# An antibody Fv against a Bacteroidota anti-sigma factor antagonist

A helical leucine, approached by two aromatic side chains from the antibody, marks this site on an anti-sigma factor antagonist from Bacteroidota. All structures and binding outcomes here come from computation, and none is an experimental measurement.

Target sequence: MEFTYKIEEKKDYCVLHFSGNLIEKSQALEMFDRFEELLNKDCKKFVIDMAGFKYMNSTGLNTLITILTKARKSGGEAIIASVPDNIKSLMLITKLNNIFTIAGNESEAEKLFLKEA

Starting Fv: VH: QVQLVQSGAEVKKPGSSVKVSCKASGGTSYGYPIGWVRQAPGQGLEWVGSVFSYFNEINYARKFQGRVTITADKSSNIAYMELTSLRFEDTAVYYCARRSDDLEPGANLHSLYILDVWGQGTTVTVSS VL: QSALTQPPSASGSPGQSVTISCTGTYNDGVNIDYVSWYQQHAGKVPKLMIFEVSKRPSGVPDRFSGSKSGNTASLTVSGLQAEDEADYYCSSYDDNLNKWVFGGGTKLTVL

The predicted pose of the binder on its target:
């Protein structure tokens, strides 16, 4: 029941690599501190890479929503990549896919950022 | 448009139990939490508990912990609320409620918990 | 005990405006930024009138409006009509405690 993350800063965007399970707000506090630092440093385009991710509850979903909302509020964008099928299905059911951009993988997300530029 | 249809009125004795059902039908979305809200005669709305069946999450108001059990059957789209050890003050109309498919949400968690579709209510009367 | 406080009653004459307040009494996760307002006529189920402070669902007349200032959300009913006589509840979801919170309700009387 462990959530871990890794940050990878690229030339045109930042990647947040999520792994494990995200079920409590306390698990993401350090990640949010780092995310806010990236926002303050000119990184405004984010890819949330969920390839190593296993499980989230409603608290985990709120974490994703908060990241996307904060990125947009700072004039940027975030794309969710490699989304597990159950999470993708929930986003479709709740219409969150109409608000957030979902890509198959990080490479697709990069192409979407270049297309928007 | 999703609709919530609840089971019929019940008359119960103190110390017994009641189980209220709430069936969701219509619409295309069933991924929203269902809240259970009651209203005693002449009183306000009071949250009893909720189920977010997509995540198997169940939450109870502290006042009812130990006496309430909320469950959901995803395959039938029916949620249940059972209240045990009934008291006279449990006399109330019990509602289930959830978000509709048609409401345009903001991109935040709270948008999942807006209660714009309500069941017709189930009157539970506790009397001896 | 409710973390959202409403006046128990409000009144106005036809054509006037009435404002009902909803004040957060505890700041531990009740977010006034996401308040909803419900109208309930006697013997009827509640109806959503406003969500996310100021948004109206389809079919709700624009004489119902919502706002906030500080830790207080407000529902304003302008052009008051006899049919507006009802109980009004504010509500929010506390995502720290995973619970719904309802205000105590305000009985609106049209004089």
């Amino acid at each position: 029941m462990e959530f871990t993350y890794k940050i990878e800063e690229k030339k045109d965007y930042c990647v947040l690599h999520f792994s494990g399970n995200l079920i409590e707000k306390s698990q993401a506090l350090e990640m949010f501190d780092r995310f806010e630092e990236l926002l303050n440093k000119d990184c405004k385009k984010f890819v949330i890479d969920m390839a190593g991710f296993k499980y989230m509850n409603s608290t985990g979903l709120n974490t994703l929503i908060t990241i996307l909302t904060k990125a947009r509020k700072s004039g940027g964008e975030a794309i969710i990549a490699s989304v597990p099928d159950n999470i993708k299905s929930l986003m479709l059911i709740t219409k969150l896919n109409n608000i957030f951009t979902i890509a198959g993988n990080e490479s697709e997300a990069e192409k979407l950022f270049l297309k928007e530029a | 448009q999703v609709q919530l249809v609840q089971s019929g009125a019940e008359v119960k004795k103190p110390g017994s139990s009641v189980k209220v059902s709430c069936k969701a039908s219509g619409g295309t979305s069933y991924g929203y939490p269902i809240g259970w809200v009651r209203q005693a005669p002449g009183q306000g709305l009071e949250w009893v508990g909720s189920v977010f069946s997509y995540f198997n999450e169940i939450n109870y108001a502290r006042k009812f912990q130990g006496r309430v059990t909320i469950t959901a059957d995803k395959s039938s789209n029916i949620a249940y609320m059972e209240l045990t050890s009934l008291r006279f003050e449990d006399t109330a109309v019990y509602y289930c409620a959830r978000r509709s498919d048609d409401l345009e949400p903001g991109a935040n968690l709270h948008s999942l918990y807006i209660l714009d579709v309500w069941g017709q209510g189930t009157t539970v009367t506790v009397s001896s | 005990q409710s973390a959202l406080t409403q006046p128990p009653s409000a009144s106005g004459s036809p054509g006037q405006s009435v404002t009902i307040s909803c004040t957060g009494t505890y700041n531990d996760g009740v977010n006034i930024d996401y308040v909803s307002w419900y109208q309930q006529h006697a013997g009827k189920v509640p109806k959503l009138m406003i969500f996310e402070v100021s948004k109206r669902p389809s079919g709700v007349p624009d004489r119902f409006s919502g706002s906030k200032s500080g830790n207080t959300a407000s529902l304003t009913v302008s052009g008051l009509q006899a049919e507006d006589e009802a109980d009004y509840y504010c509500s929010s979801y506390d995502d720290n405690l995973n619970k719904w919170v309802f205000g105590g309700g305000t009985k609106l009387t049209v004089l």

Numbering runs sequentially along each chain rather than following an antibody scheme. Antibody residues are labelled heavy-chain or light-chain, and all others belong to the target. Each mutant is made from, and compared with, the parent sequence, meaning the best design up to that point.

## 1. Heavy-chain Leu109→Phe

Heavy-chain Leu109, in CDR-H3, rests against target Asn62. Relative to the parent sequence, the phenylalanine mutant is predicted to bind better, and it is carried forward.

The ring keeps Asn62 and also reaches Ser58, Leu61 and Ile65 along the same helix. A broader side chain probably covers more of this partly hydrophobic face.

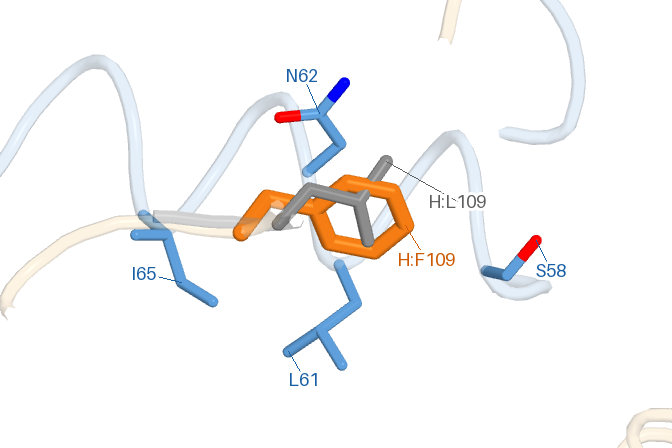
Heavy-chain Leu109→Phe beside Ser58, Leu61, Asn62 and Ile65, with the old side chain gray, the new one orange and target residues blue. Throughout, dashed lines are the polar contacts of just the one model drawn; the description keeps to bonds found in a majority of the models.

## 2. Heavy-chain Phe55→Thr

Heavy-chain Phe55, in CDR-H2, lies across target Met56, Asn57, Ser58, Leu61 and Leu90. As I read the prediction, threonine here is a large loss for binding, so the parent sequence stays.

The mutant has no reliable modelled position on the target. The ring bridges a loop and two helices, a span that short, polar threonine presumably cannot fill.

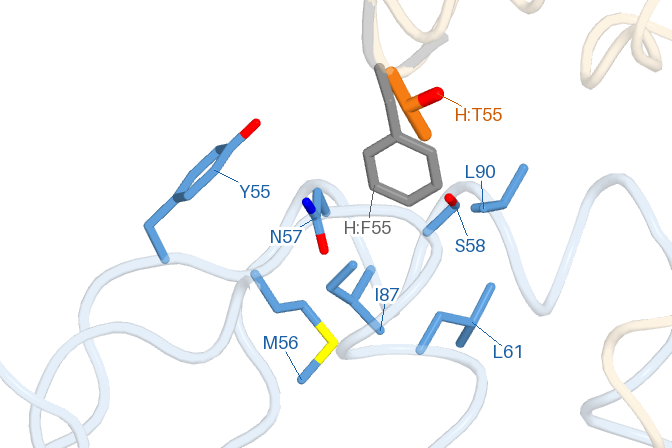
Heavy-chain Phe55→Thr, laid onto the parent's pose, near target residues 55–58, Leu61, Ile87 and Leu90.

## 3. Heavy-chain Ala107→Lys

Heavy-chain Ala107, in CDR-H3, sits against target Ile99. As far as modelled binding goes, lysine is detrimental and is dropped.

The lysine only grazes Arg72, Asn98 and Ile99, and the antibody shifts. Heavy-chain Phe109 trades Ser58 and Asn62 for Leu96 and Ile99, while light-chain Asp95 loses a backbone hydrogen bond to Lys25. A long, positive side chain may fit poorly between an isoleucine and an arginine.

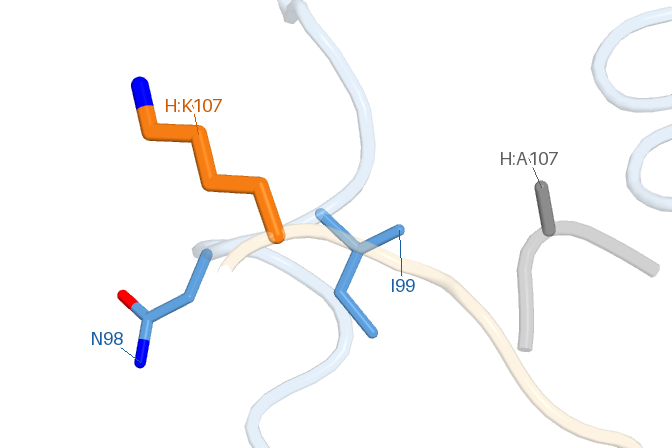
Heavy-chain Ala107→Lys near Asn98 and Ile99, with the parent laid onto the new pose.

## 4. Heavy-chain Phe52→Ile and Phe55→Pro

In CDR-H2, heavy-chain Phe52 touches target Ser58, and heavy-chain Phe55 covers the patch from Met56 to Leu90. With this pair of mutations, predicted binding suffers, and neither is kept.

The antibody docks differently, with both new residues against Asn98. Removing two rings probably undoes the loop's fit around Ser58, and proline may also reshape it. Their shares of the loss cannot be separated.

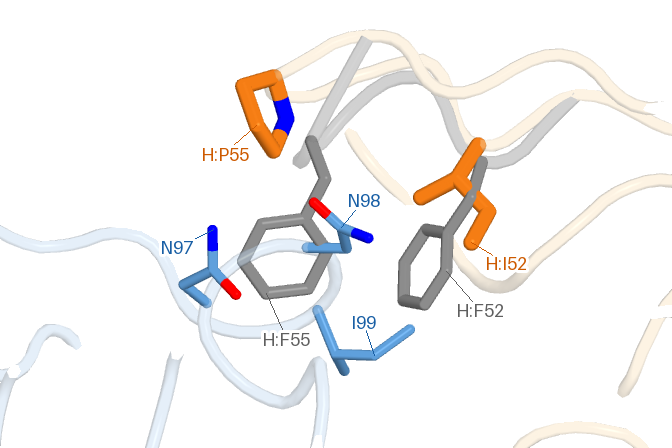
Heavy-chain Phe52→Ile and Phe55→Pro near Asn97, Asn98 and Ile99, with the parent laid onto the new pose.

## 5. Heavy-chain Tyr54→Phe and Phe55→Leu

Heavy-chain Tyr54, in CDR-H2, leans on target Leu90 and hydrogen-bonds to the backbone of Asn86 and Leu90. Its neighbor, heavy-chain Phe55, reaches Leu61 and Leu90 as well as residues 56–58. The double mutant is expected to bind worse than the parent sequence, which stands.

Heavy-chain Phe54 gives up the hydrogen bonds and meets Leu90, Thr94 and Leu96. Heavy-chain Leu55 retains residues 56–58 but misses both leucines, and heavy-chain Phe52 leaves Ser58. The shorter reach at heavy-chain 55 is a plausible cause, though this mutant does not isolate it.

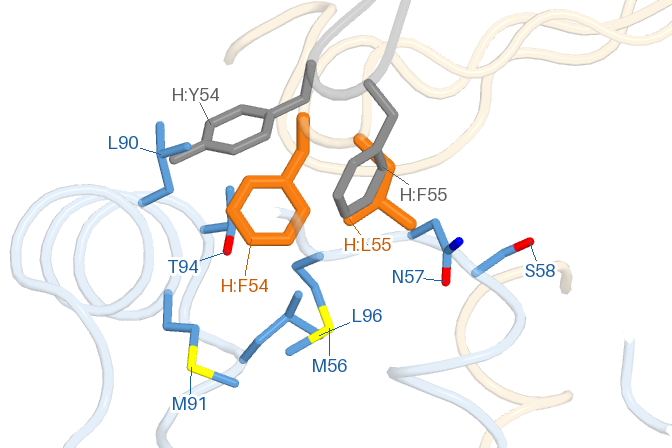
Heavy-chain Tyr54→Phe and Phe55→Leu among Met56, Asn57, Ser58, Leu90, Met91, Thr94 and Leu96.

## 6. Heavy-chain Gly31→Trp and Ile114→Leu

Heavy-chain Gly31, in CDR-H1, only brushes target Leu90, Ile93 and Thr94. Heavy-chain Ile114, in CDR-H3, has no lasting target contact. I read this pair as a predicted gain for binding, and both enter the parent sequence.

The tryptophan settles onto Ser89, Leu90 and Ile93, and heavy-chain Arg99 gains a hydrogen bond to the backbone of Thr94. Heavy-chain Leu114 still makes no steady contact. An indole covering exposed hydrophobic side chains is the likelier explanation, but the mutations arrive together.

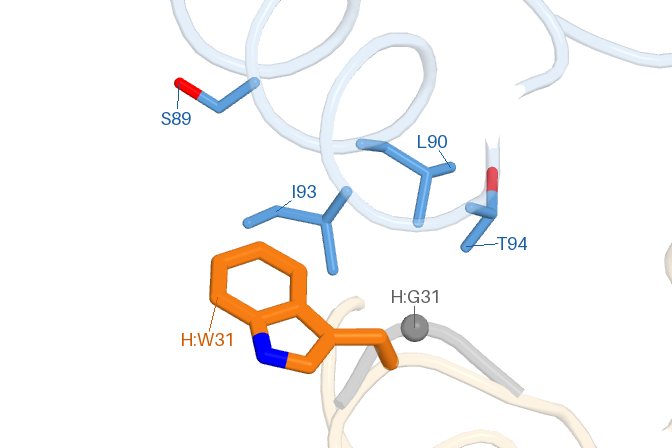
Heavy-chain Gly31→Trp beside Ser89, Leu90, Ile93 and Thr94.

## 7. Heavy-chain Trp31→Gly

This mutation removes the indole from target Ser89, Leu90 and Ile93 while leaving heavy-chain Leu114 in place. For predicted binding, the reversal is detrimental, so the tryptophan remains.

Glycine merely skims Ile93 and Thr94. Heavy-chain Tyr54 loses its packing against Asn86, and heavy-chain Arg99 loses its hydrogen bond. New contacts from heavy-chain Tyr30, Tyr32 and Leu103 evidently do not compensate. This isolates a contribution from the tryptophan, probably through burial of the helix surface.

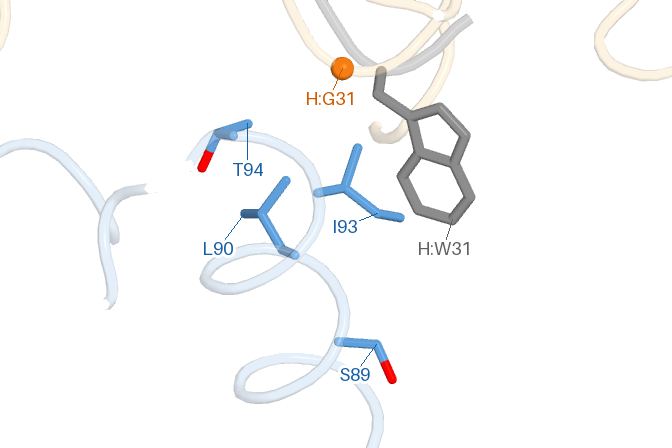
Heavy-chain Trp31→Gly beside Ser89, Leu90, Ile93 and Thr94.

## 8. Heavy-chain Asp101→Glu

Heavy-chain Asp101, in CDR-H3, makes only glancing contact with target Lys95. On the matter of this mutation, computed binding is essentially unaffected, and the parent sequence keeps aspartate.

Glutamate's contact is just as marginal. It preserves the charge, and its extra length produces no salt bridge.

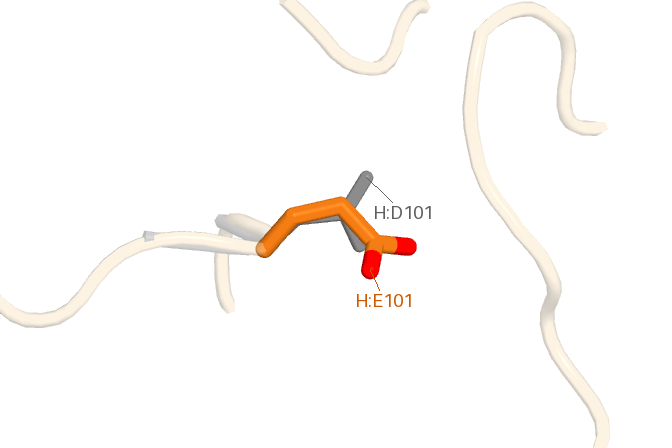
Heavy-chain Asp101→Glu, with no target residue close enough to be drawn.

## 9. Heavy-chain Leu112→Thr and light-chain Asp95→Leu

Heavy-chain Leu112, in CDR-H3, nestles against target Thr94 and Leu96. Light-chain Asp95, in CDR-L3, forms a salt bridge with Lys25 and touches Asn62. Relative to the parent sequence, this mutant is predicted to bind far worse and is discarded.

The threonine hardly reaches Leu96. The new leucine contacts Asn62 and Ile65 and hydrogen-bonds to Asn62 through its backbone, but cannot pair with Lys25. Light-chain Asp28 gains a salt bridge to Lys70, while heavy-chain Trp31 loses Ser89 and heavy-chain Arg99 loses its bond to Thr94. The lost hydrophobic contact, the lost charge pair or both could be responsible.

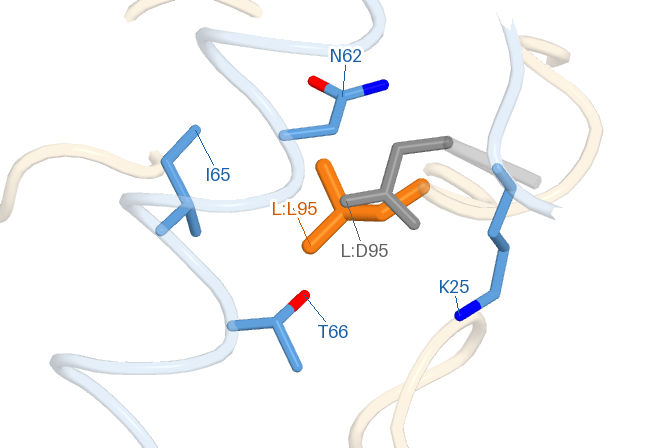
Light-chain Asp95→Leu near Lys25, Asn62, Ile65 and Thr66.

## 10. Heavy-chain Tyr32→Glu and light-chain Asp95→Thr

Heavy-chain Tyr32, in CDR-H1, rests on target Thr94, and light-chain Asp95 pairs with Lys25. The way I see the prediction, these mutations are a loss for binding, and the parent sequence is unchanged.

Glutamate still touches Thr94, and threonine holds Asn62, partly through a backbone hydrogen bond. The salt bridge is gone, however, and heavy-chain Trp31 slips off Ser89 and Leu90. Heavy-chain Phe52 and Phe109 pick up contacts elsewhere. Losing the charge pair may matter, as may placing an acid beside a largely nonpolar patch.

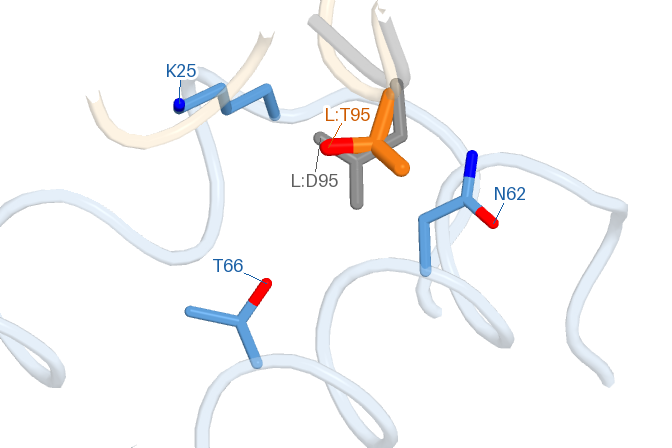
Light-chain Asp95→Thr near Lys25, Asn62 and Thr66.

## 11. Heavy-chain Phe55→Gly and Tyr113→His

In this parent, heavy-chain Phe55 contacts target Asn57, Ser58, Ile87 and Leu90, while heavy-chain Tyr113, in CDR-H3, meets Asn62. As far as predicted binding goes, the pair is severely detrimental and is not retained.

No trustworthy docking arrangement emerges. This echoes threonine at heavy-chain 55, so the missing ring could be explanation enough. The histidine's own effect is unknown.

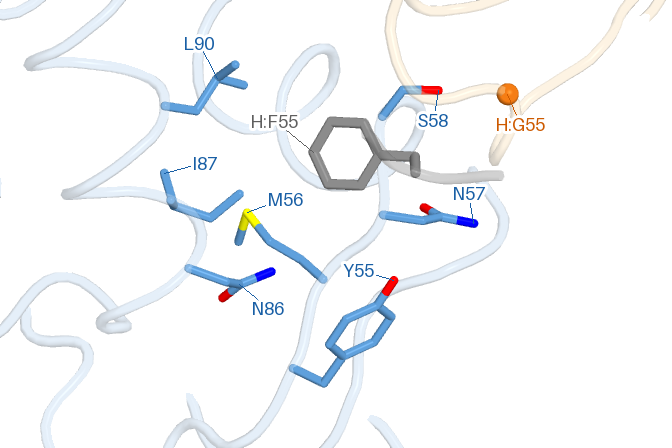
Heavy-chain Phe55→Gly, laid onto the parent's pose, near target residues 55–58, Asn86, Ile87 and Leu90.

## 12. Heavy-chain Ser53→Pro and Phe109→Leu

Heavy-chain Ser53, in CDR-H2, has no steady target contact, and heavy-chain Phe109 here lies against target Ile65. With these mutations, modelled binding suffers, so the parent sequence stays.

Proline makes no steady contact either, and leucine still touches Ile65, so the contacts do not explain the result. It agrees with mutant 1's preference for phenylalanine, although proline could also strain CDR-H2.

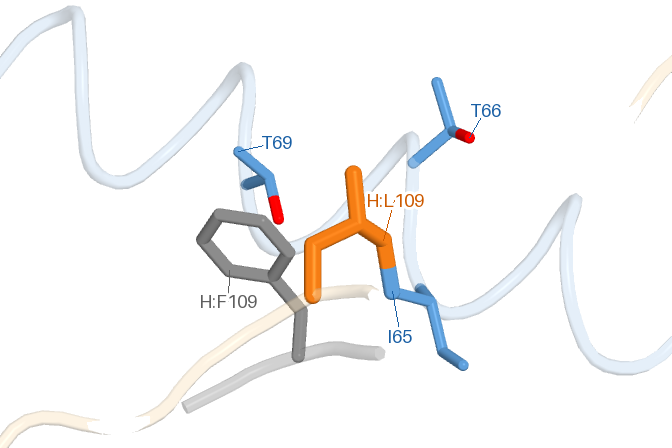
Heavy-chain Phe109→Leu near Ile65, Thr66 and Thr69.

## 13. Heavy-chain Tyr54→Phe

Heavy-chain Tyr54 sits against target Asn86 and Leu90 and hydrogen-bonds to the Asn86 backbone. Compared with the parent sequence, the phenylalanine mutant is expected to bind better, and it becomes the new parent.

The hydrogen bond disappears, but the ring keeps both neighbors and adds Ile87. Without a hydroxyl to accommodate, it may sit more snugly on this nonpolar surface. That points to heavy-chain Leu55 as the trouble in mutant 5, although the parent differed then.

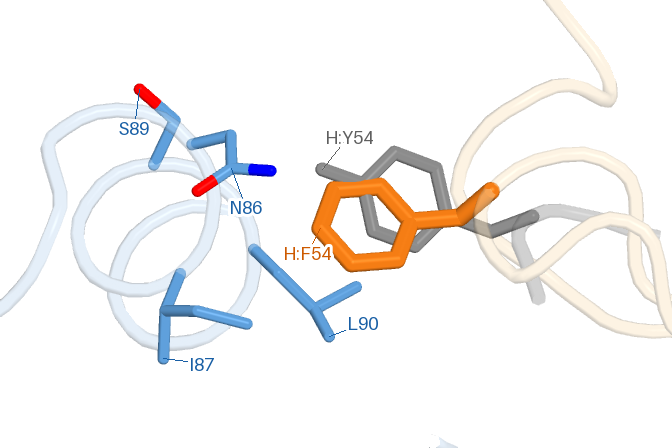
Heavy-chain Tyr54→Phe beside Asn86, Ile87, Ser89 and Leu90.

## 14. Heavy-chain Asp101→Glu

In the updated parent sequence, heavy-chain Asp101 still only grazes target Lys95. To my eye, glutamate is a predicted non-event for binding, and it is not adopted.

Its contact with Lys95 remains faint, which suggests a peripheral position. Heavy-chain Phe109 gains Thr69 and heavy-chain Tyr113 hydrogen-bonds to Asn62, with no evident benefit.

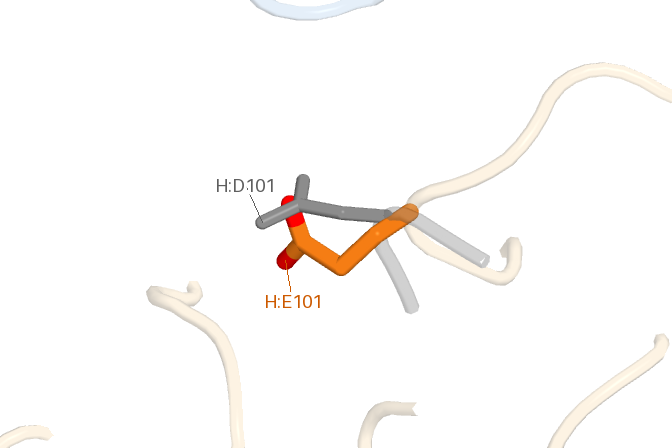
Heavy-chain Asp101→Glu, with no target residue near enough to show.

## 15. Heavy-chain Leu112→Pro

Heavy-chain Leu112 contacts target Thr94 and Leu96. In terms of computed binding, proline is severely detrimental, and leucine stays.

The mutant cannot be placed on the target with confidence. Proline shortens the hydrophobic reach and constrains the CDR-H3 backbone. Together with the threonine in mutant 9, this suggests that the position needs a full-sized nonpolar side chain.

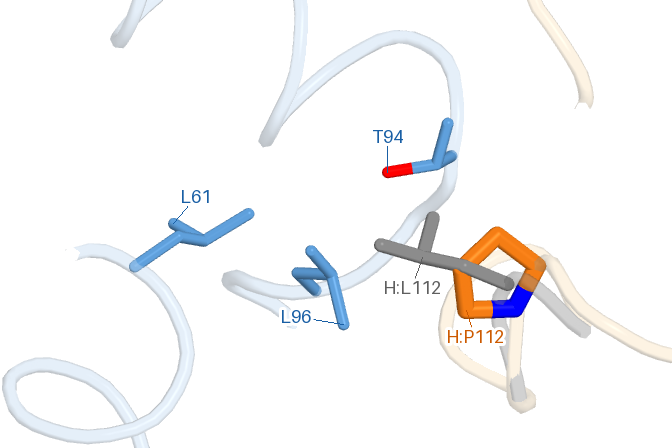
Heavy-chain Leu112→Pro, laid onto the parent's pose, near Leu61, Thr94 and Leu96.

## 16. Heavy-chain Phe52→Trp and Asp101→Glu

Heavy-chain Phe52 rests on target Ser58, and heavy-chain Asp101 is at the fringe of Lys95. As for this pair, predicted binding is about unchanged, and the parent sequence is retained.

Tryptophan keeps Ser58 and adds Leu90, while the glutamate's backbone hydrogen-bonds to Lys95. Since glutamate alone is neutral, the larger ring seems tolerated without helping, perhaps because other rings already cover Leu90.

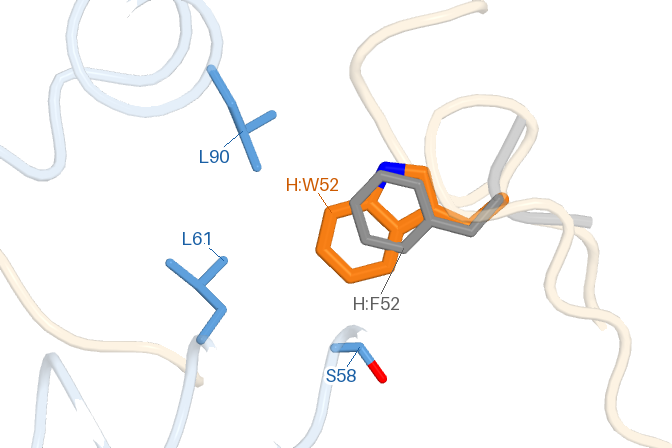
Heavy-chain Phe52→Trp near Ser58, Leu61 and Leu90.

## 17. Heavy-chain Ser53→Arg and Asp101→Glu

Heavy-chain Ser53 makes no lasting target contact, and heavy-chain Asp101 just brushes target Lys95. Relative to the parent sequence, this mutant is predicted to bind far worse and is set aside.

Neither new side chain holds a steady contact. Heavy-chain Phe54 loses Ile87 and heavy-chain Arg99 loses its bond to Thr94, though heavy-chain Phe109 gains Ile65. Glutamate alone is neutral on this parent, so suspicion falls on arginine. Like proline here, it may disturb the loop that presents the aromatic rings.

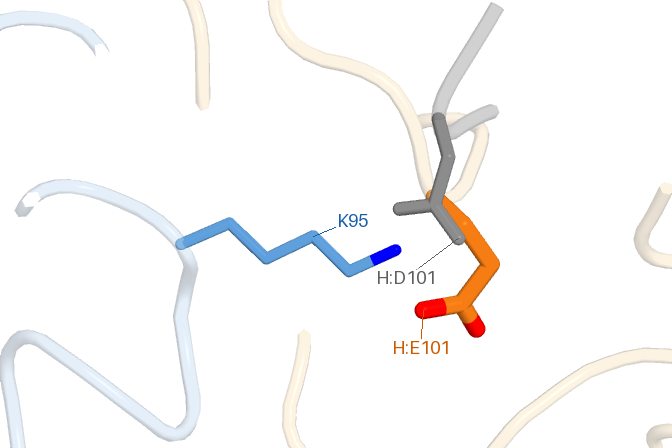
Heavy-chain Asp101→Glu near Lys95, with the parent laid onto the new pose.

## The best design and what the target favors

Mutant 13 is the best overall, carrying heavy-chain Gly31→Trp, Tyr54→Phe, Leu109→Phe and Ile114→Leu. It is predicted to bind far better than the starting Fv, with a confidently modelled interface.

Final Fv: VH: QVQLVQSGAEVKKPGSSVKVSCKASGGTSYWYPIGWVRQAPGQGLEWVGSVFSFFNEINYARKFQGRVTITADKSSNIAYMELTSLRFEDTAVYYCARRSDDLEPGANFHSLYLLDVWGQGTTVTVSS VL: QSALTQPPSASGSPGQSVTISCTGTYNDGVNIDYVSWYQQHAGKVPKLMIFEVSKRPSGVPDRFSGSKSGNTASLTVSGLQAEDEADYYCSSYDDNLNKWVFGGGTKLTVL

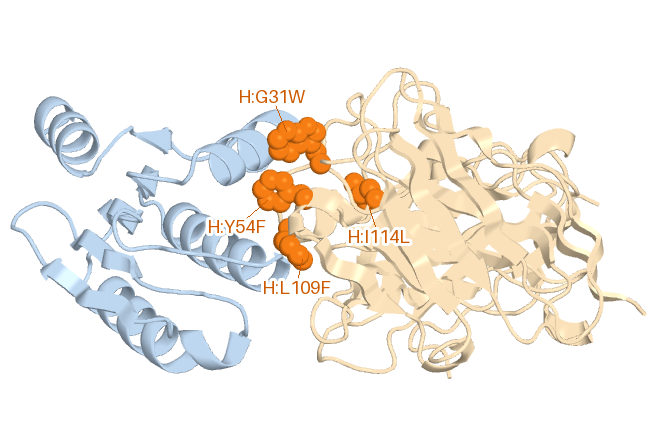
The final complex, with the target pale blue, the antibody pale orange and side chains that differ from the start as orange spheres.

The predictions favor aromatic coverage around target Leu90. Heavy-chain Trp31 covers Ser89, Leu90 and Ile93, heavy-chain Phe54 does better than tyrosine beside Ile87, and heavy-chain Phe55 bridges from Met56 to Leu90. Every mutant lacking that last ring fares worse. In CDR-H3, they favor phenylalanine at heavy-chain 109, against the Ser58–Asn62 stretch of helix, and leucine at heavy-chain 112, against Thr94 and Leu96.

Polar contacts frame this core. Light-chain Asp95 pairs with Lys25 and seems worth keeping, though it is never mutated alone. Light-chain Asn96 hydrogen-bonds to Lys25, heavy-chain Glu57 to Ser58 and heavy-chain Arg99 to the Thr94 backbone, all untested by mutation. Heavy-chain 101 accepts either acid, and heavy-chain 52 appears to accept phenylalanine or tryptophan.

The predictions argue against smaller side chains at heavy-chain 31, 55, 109 and 112, and against lysine in place of heavy-chain Ala107 beside target Ile99. They also favor leaving heavy-chain Ser53 alone: it has no steady target contact, yet both mutants that replace it are predicted to bind worse.